# Nanobody design against a bacterial DUF6894 protein

The target was a bacterial protein containing DUF6894, a domain of unknown function. The site lay mainly along its strands and an adjoining loop, where hydrophobic and charged side chains sit together.

Target sequence: MPRFFFHIRDGATLIEDPDGSELPDLAAAREEAAQGARFLLAEKLKAGEVLDGQRFEITSAEGVVLALLLFKDLVKLR

Starting nanobody: EVQLVESGGGLVQAGGSLRLSCVASGIDIAGKSLAWYRQPPGNERDWVATIKPSGTYYADSVKGRFTVSRDNAKNTLYLQMNSLEPEDTATYYCWDYKNDIWGQGTLVTVSS

Predicted complex (target, then binder):
């Protein structure tokens, strides 16, 4: 199975995923990232922190950014 | 300041070819990682192609039809698009990963 890295970009800061995860395809990686982002957003909300400004950069073993997932896009507001 | 400016978009018939350009200023593109993304109407931006010092990489949907390259003397990134299909219709953006800078986009419309 291919390995995907879930790096977090916050402006100029990149928080790297050192290990990555083996997943069957990019669709699975997108879902994994979405669940992780929801968890992190919940923690930020509890702490009274700003929810905007972060994204996952779903990255291949070759260092290619295959997809972007903005954390705020997972927040459902009316 | 770092700027990326895309050009070369337009209307083309299916099966046709088009070459997009992305001119950089404020940075030297030599030896850097740069990418093309595209946003189909009503959809999210999708990865198309990446050029790195280590090589070139393509989304499965464009492999064999698209070629990314760069001309360091002109500080320009290119995307050669051959055998175009209606599904390639999108606004195409170049992206500088290190600085997180996007161009304004150039629209490509592929008619059947």
């Amino acid at each position: 199975m291919p390995r995907f890295f879930f790096h977090i970009r916050d402006g100029a800061t990149l928080i790297e995923d050192p290990d990555g995860s083996e997943l069957p395809d990019l669709a699975a990686a997108r879902e994994e990232a979405a669940q992780g982002a929801r968890f992190l957003l919940a923690e930020k909300l509890k702490a009274g922190e700003v929810l905007d400004g972060q994204r996952f950069e779903i990255t291949s073993a070759e260092g290619v950014v295959l997809a972007l997932l903005l954390f705020k896009d997972l927040v459902k507001l009316r | 300041e770092v700027q990326l400016v895309e050009s070369g978009g337009g209307l083309v018939q299916a099966g046709g070819s088009l070459r997009l350009s992305c001119v950089a200023s404020g940075i030297d593109i030599a030896g850097k990682s740069l990418a093309w993304y595209r946003q189909p109407p009503g959809n999210e931006r999708d990865w198309v192609a990446t050029i790195k010092p280590s090589g070139t990489y393509y989304a499965d949907s464009v492999k064999g039809r698209f070629t990314v390259s760069r001309d360091n003397a002109k500080n320009t990134l290119y995307l050669q698009m051959n055998s175009l299909e209606p599904e390639d219709t999108a606004t195409y953006y170049c992206w500088d990963y290190k600085n997180d800078i996007w161009g304004q986009g150039t629209l490509v419309t592929v008619s059947s």

Numbering runs sequentially along each chain and follows no antibody scheme. All structures and binding effects here are computed estimates, which only experiments could confirm.

In the starting design, the first current lead, framework Tyr37 hydrogen-bonded to the backbone of target Val65 and, like Trp102, rested against target Leu68. Framework Trp47 covered target Val64 and Leu66, while CDR2 and CDR3 supplied further contacts.

## 1. Asp100 to Glu

Binder Asp100, in CDR3, formed a salt bridge with target Arg55. Changing it to Glu made the nanobody far less likely to bind, by the model. No reliable pose emerged. Since the charge was preserved, the extra methylene may have misplaced the carboxylate.

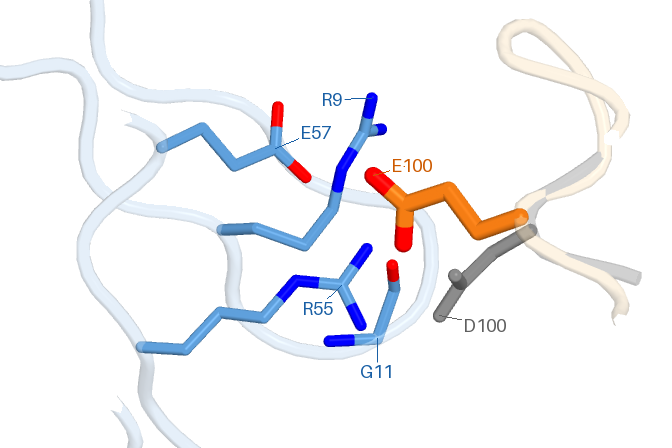
Asp100 to Glu, overlaid on the earlier pose near target Arg9, Arg55 and Glu57, with the old side chain gray, the new one orange and target residues blue. The close-ups each come from a single predicted structure, whose polar contacts are dashed; the text counts only contacts that most of the models share.

## 2. Tyr57 to Phe, Asp100 to Val

CDR2 Tyr57, which lay against target Glu62 and Val64, became Phe, while Asp100, the partner of target Arg55, became Val. The mutant badly underperformed in silico, and its placement was uncertain. Losing the charge was a plausible cause, but its effect could not be separated from losing the hydroxyl.

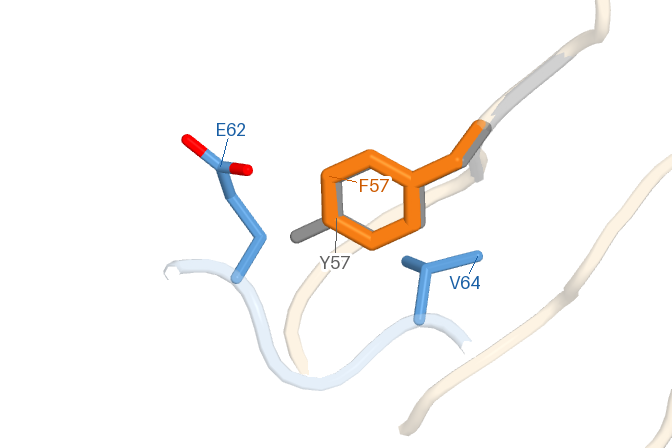
Tyr57 to Phe, overlaid on the earlier pose beside target Glu62 and Val64.

## 3. Tyr57 to Pro

Proline replaced the ring that contacted target Glu62 and Val64. This was predicted to destabilize the complex severely, leaving no dependable pose. Proline offers little of tyrosine's broad surface and may also have strained the backbone.

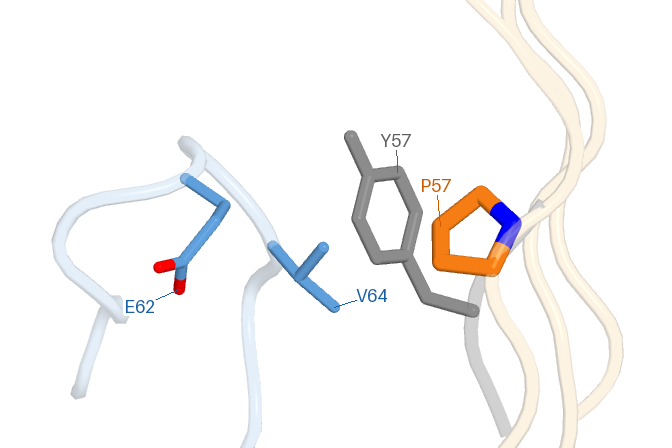
Tyr57 to Pro, with target Glu62 and Val64.

## 4. Lys52 to Arg, Asp100 to Ser

CDR2 Lys52, which only grazed target Glu62, Gly63 and Val64, became Arg, and Ser replaced the Asp100 that paired with target Arg55. Together they were expected to hurt. The binding mode became unclear, perhaps because Ser cannot form a salt bridge, although the bulkier Arg could have contributed.

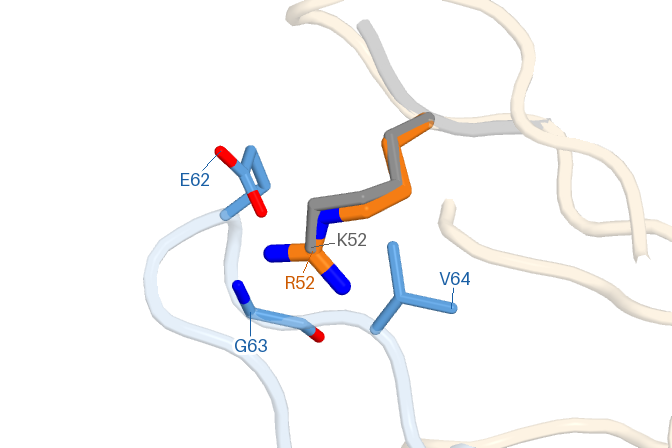
Lys52 to Arg, overlaid on the earlier pose near target Glu62, Gly63 and Val64.

## 5. Asp100 to Met

Here methionine took the place of the acid facing target Arg55. The modelled interface deteriorated sharply, and no trustworthy arrangement was found. Met is both longer and uncharged, so this result and the Glu mutant together suggested a need for a short acid.

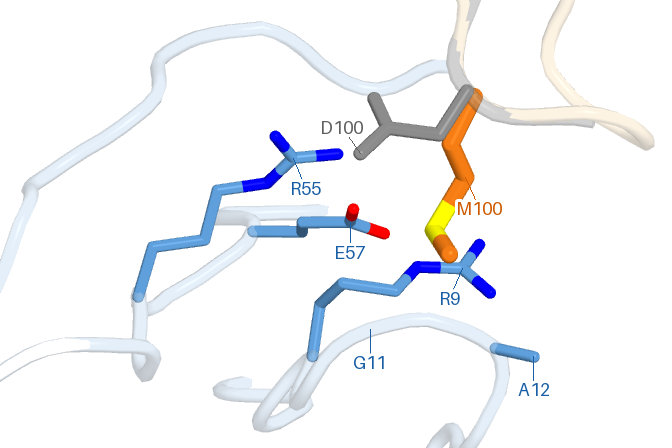
Asp100 to Met, overlaid on the earlier pose near target Arg9, Arg55 and Glu57.

## 6. Tyr57 to Gln

The tyrosine resting on target Glu62 and Val64 became glutamine. By the model, binding became much less likely, with no settled pose. A flexible amide can form hydrogen bonds but probably covered the valine less well than a flat ring.

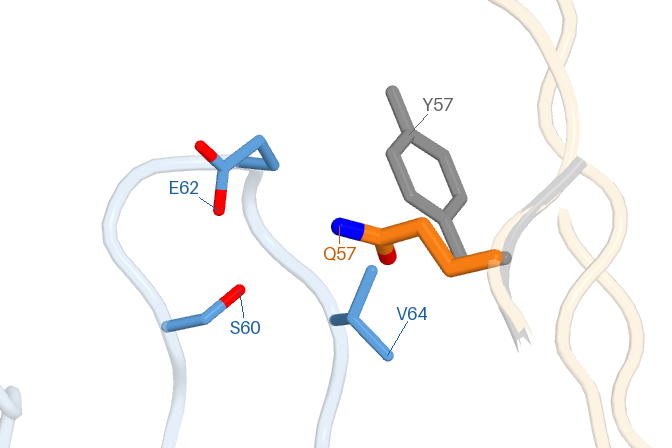
Tyr57 to Gln, overlaid on the earlier pose near target Ser60, Glu62 and Val64.

## 7. Thr50 to Ile, Tyr97 to Glu

CDR2 Thr50, in light contact with target Val64, became Ile, and CDR3 Tyr97, lying against target Val65, became Glu. The pair was expected to hurt greatly, and the nanobody could not be placed reliably. Ile may have crowded the interface, or Glu may have been repelled by target Glu57; neither was tested alone.

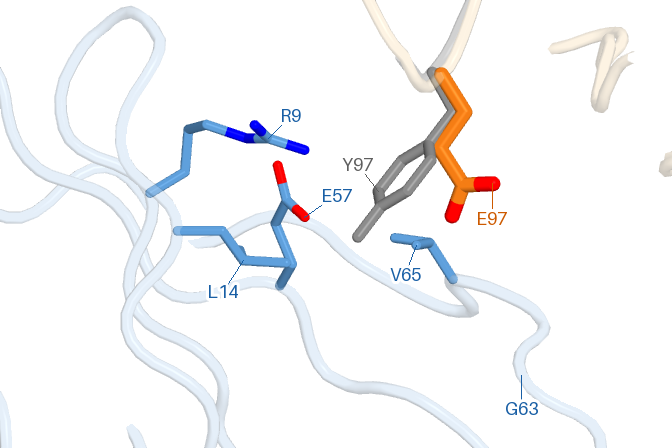
Tyr97 to Glu, overlaid on the earlier pose near target Arg9, Glu57 and Val65.

## 8. Pro53 to Asp, Ser54 to Asp

Two CDR2 residues, Pro53 and Ser54, both became Asp. Neither had kept steady contact with the target. This mutant outperformed the starting design in silico and became the current lead.

The aspartates made no lasting contacts either. Elsewhere, binder Glu44 gained a salt bridge with target Arg30, and binder Tyr97 a hydrogen bond to target Glu57. A change in loop shape or overall charge may have shifted the fit, but the contacts did not show how, or which mutation mattered.

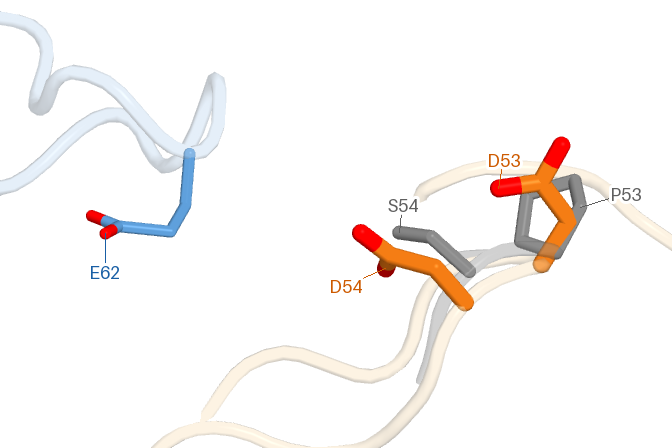
Pro53 to Asp and Ser54 to Asp, with target Glu62.

## 9. Trp95 to Ser, Tyr97 to Pro

In CDR3, Trp95 covered target Val65 and Leu68, while Tyr97 touched target Val65 and hydrogen-bonded to Glu57. Changing them to Ser and Pro, respectively, was predicted to destabilize the complex greatly. No credible pose remained. Removing the indole probably exposed hydrophobic surface, though proline could also have distorted the loop.

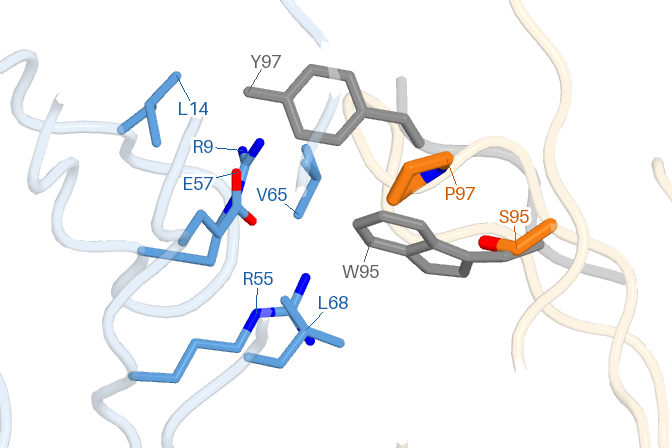
Trp95 to Ser and Tyr97 to Pro, with target Arg9, Glu57, Val65 and Leu68.

## 10. Tyr57 to Met

Methionine was substituted for the tyrosine against target Glu62 and Val64. The mutant fell far short of the current lead in silico and lacked a well-defined pose. Hydrophobicity alone seemed insufficient, pointing to the shape of the ring or its hydroxyl.

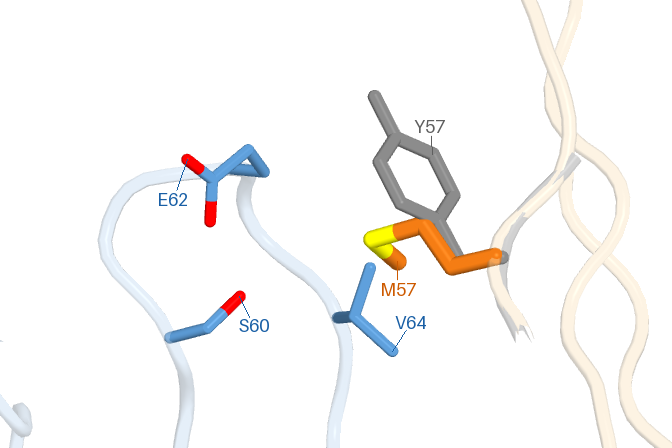
Tyr57 to Met, overlaid on the earlier pose near target Ser60, Glu62 and Val64.

## 11. Thr50 to Leu

Binder Thr50, which sat against target Val64 in the current lead, became Leu. The modelled interface deteriorated markedly, and the docking was uncertain. Although leucine suits valine chemically, there may have been too little room, or the threonine hydroxyl may have mattered. Either would also fit the earlier Ile mutant.

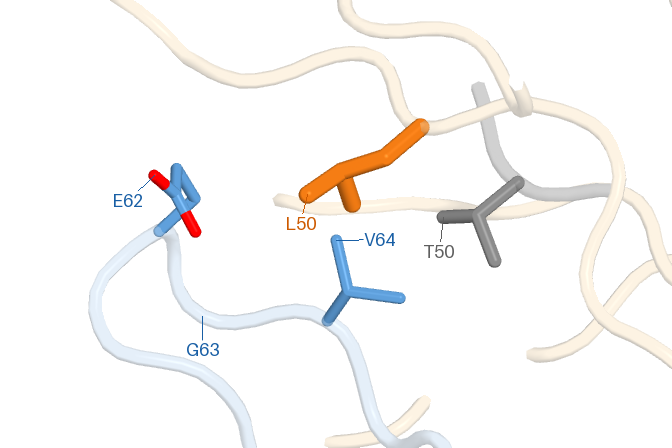
Thr50 to Leu, with target Glu62, Gly63 and Val64.

## 12. Tyr97 to Val

Valine replaced the CDR3 tyrosine that hydrogen-bonded to target Glu57 and leaned on Val65. The mutant was more likely to bind, by the model, and took over as the current lead.

The backbone of Val97 hydrogen-bonded to target Arg9, and binder Trp95 gained contact with target Glu57. The smaller side chain may have let CDR3 settle closer. This apparently outweighed losing the tyrosine's contacts and the salt bridge from binder Glu44 to target Arg30, as well as bringing binder Asp100 near the like-charged target Glu57.

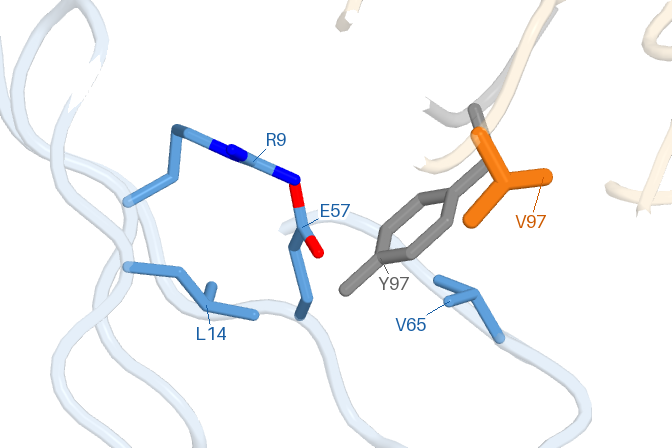
Tyr97 to Val, with target Arg9, Leu14, Glu57 and Val65.

## 13. Tyr57 to Ser

Tyr57, still against target Glu62 and Val64, was shortened to serine. This was expected to hurt substantially, and no convincing pose was obtained. Serine kept a hydroxyl but lacked the reach and surface of the ring, again suggesting that the whole tyrosine mattered.

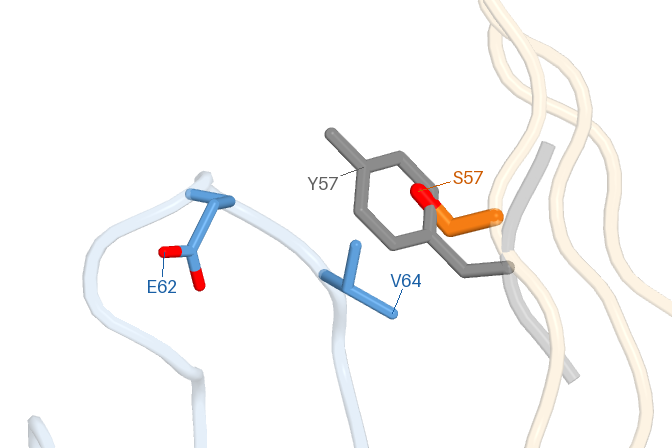
Tyr57 to Ser, with target Glu62 and Val64.

## 14. Gly31 to Asn, Ser33 to His

In CDR1, Gly31 became Asn and Ser33 became His, at positions with no persistent target contact. The modelled interface improved, and both mutations were carried into the current lead.

Asn31 stayed clear of the target, while His33 brushed target Gly63 and binder Lys52 settled against that same glycine. Having no side chain, glycine allows close approach, and His may have helped fill the space beside it. Neither mutation could be credited alone.

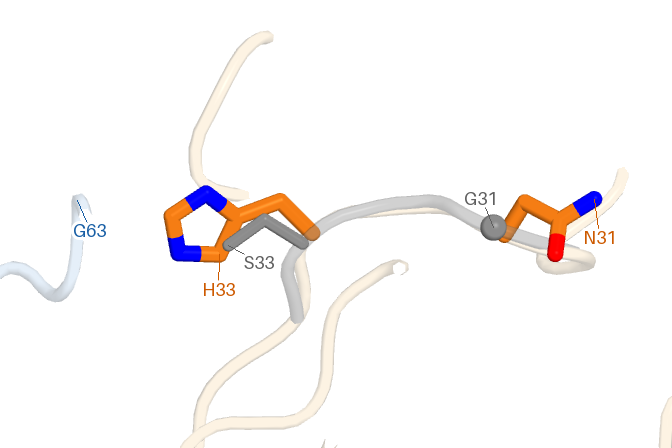
Gly31 to Asn and Ser33 to His, with target Gly63.

## 15. Tyr57 to Asp, Asp100 to Tyr

Tyr57, against target Glu62 and Val64, became Asp. Asp100, which now touched target Arg9 and lay near Glu57 while pairing with Arg55, became Tyr. The exchange was predicted to destabilize the complex strongly, with no reliable pose. It removed both the ring and the salt bridge and put an acid near target Glu62, any of which could have been responsible.

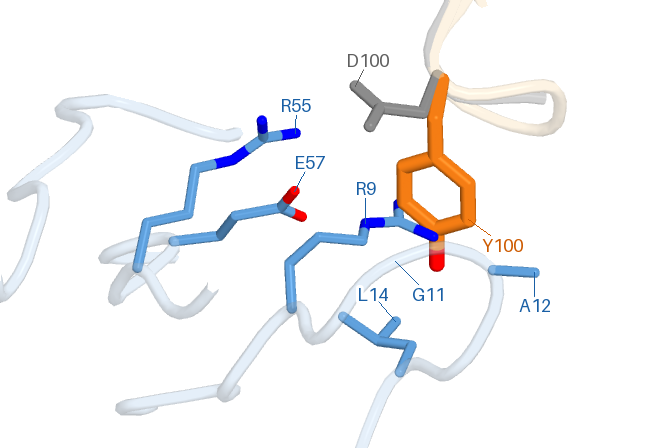
Asp100 to Tyr, overlaid on the earlier pose near target Arg9, Arg55 and Glu57.

## 16. Val97 to Lys, Asp100 to Pro

Val97, whose backbone bonded to target Arg9, became Lys, and Asp100, paired with target Arg55, became Pro. The mutant underperformed by a wide margin in silico, and its orientation was unresolved. Adding a positive charge and removing a negative one beside two target arginines was probably unfavorable, and proline may have bent CDR3.

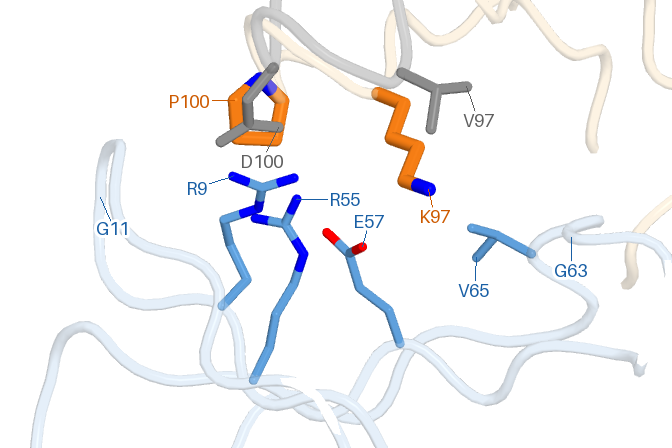
Val97 to Lys and Asp100 to Pro, overlaid on the earlier pose near target Arg9, Arg55 and Glu57.

## What the predictions favored

The best design was mutant 14, combining Gly31 to Asn, Ser33 to His, Pro53 to Asp, Ser54 to Asp and Tyr97 to Val. By the model, it was far more likely to bind than the starting nanobody, and its interface was predicted with confidence.

Final sequence: EVQLVESGGGLVQAGGSLRLSCVASGIDIANKHLAWYRQPPGNERDWVATIKDDGTYYADSVKGRFTVSRDNAKNTLYLQMNSLEPEDTATYYCWDVKNDIWGQGTLVTVSS

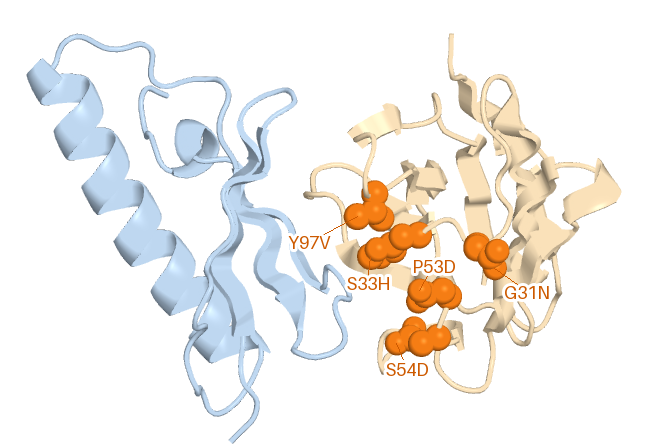
The final complex, with the target pale blue, the binder pale orange and side chains that differ from the start as orange spheres.

The predictions favored aromatic cover for the target's hydrophobic stretch from Val64 to Leu68, supplied by binder Tyr37, Trp47, Tyr57, Trp95 and Trp102. Of these, only Tyr57 was varied alone, and no replacement matched it. Binder Thr50 fitted against target Val64, while Tyr37 and Lys52 hydrogen-bonded to the backbones of target Val65 and Glu62, respectively.

At the charged patch, the model preferred a short acid at binder position 100 for target Arg55, and compact Val at 97, with its backbone bonded to target Arg9. Like charges remained between binder Asp100 and target Glu57, and between binder Glu44 and target Asp73; whether relieving them would help was unresolved.

The changes to avoid, on these predictions, were removing the ring at 57, lengthening or neutralizing Asp100, and putting a larger hydrophobic residue at 50. Mutants with a charge or proline at 97 also fared poorly, though always alongside another mutation. The predicted gains came from keeping the anchoring residues while trimming position 97 and altering CDR1 and CDR2 at the edge of the interface.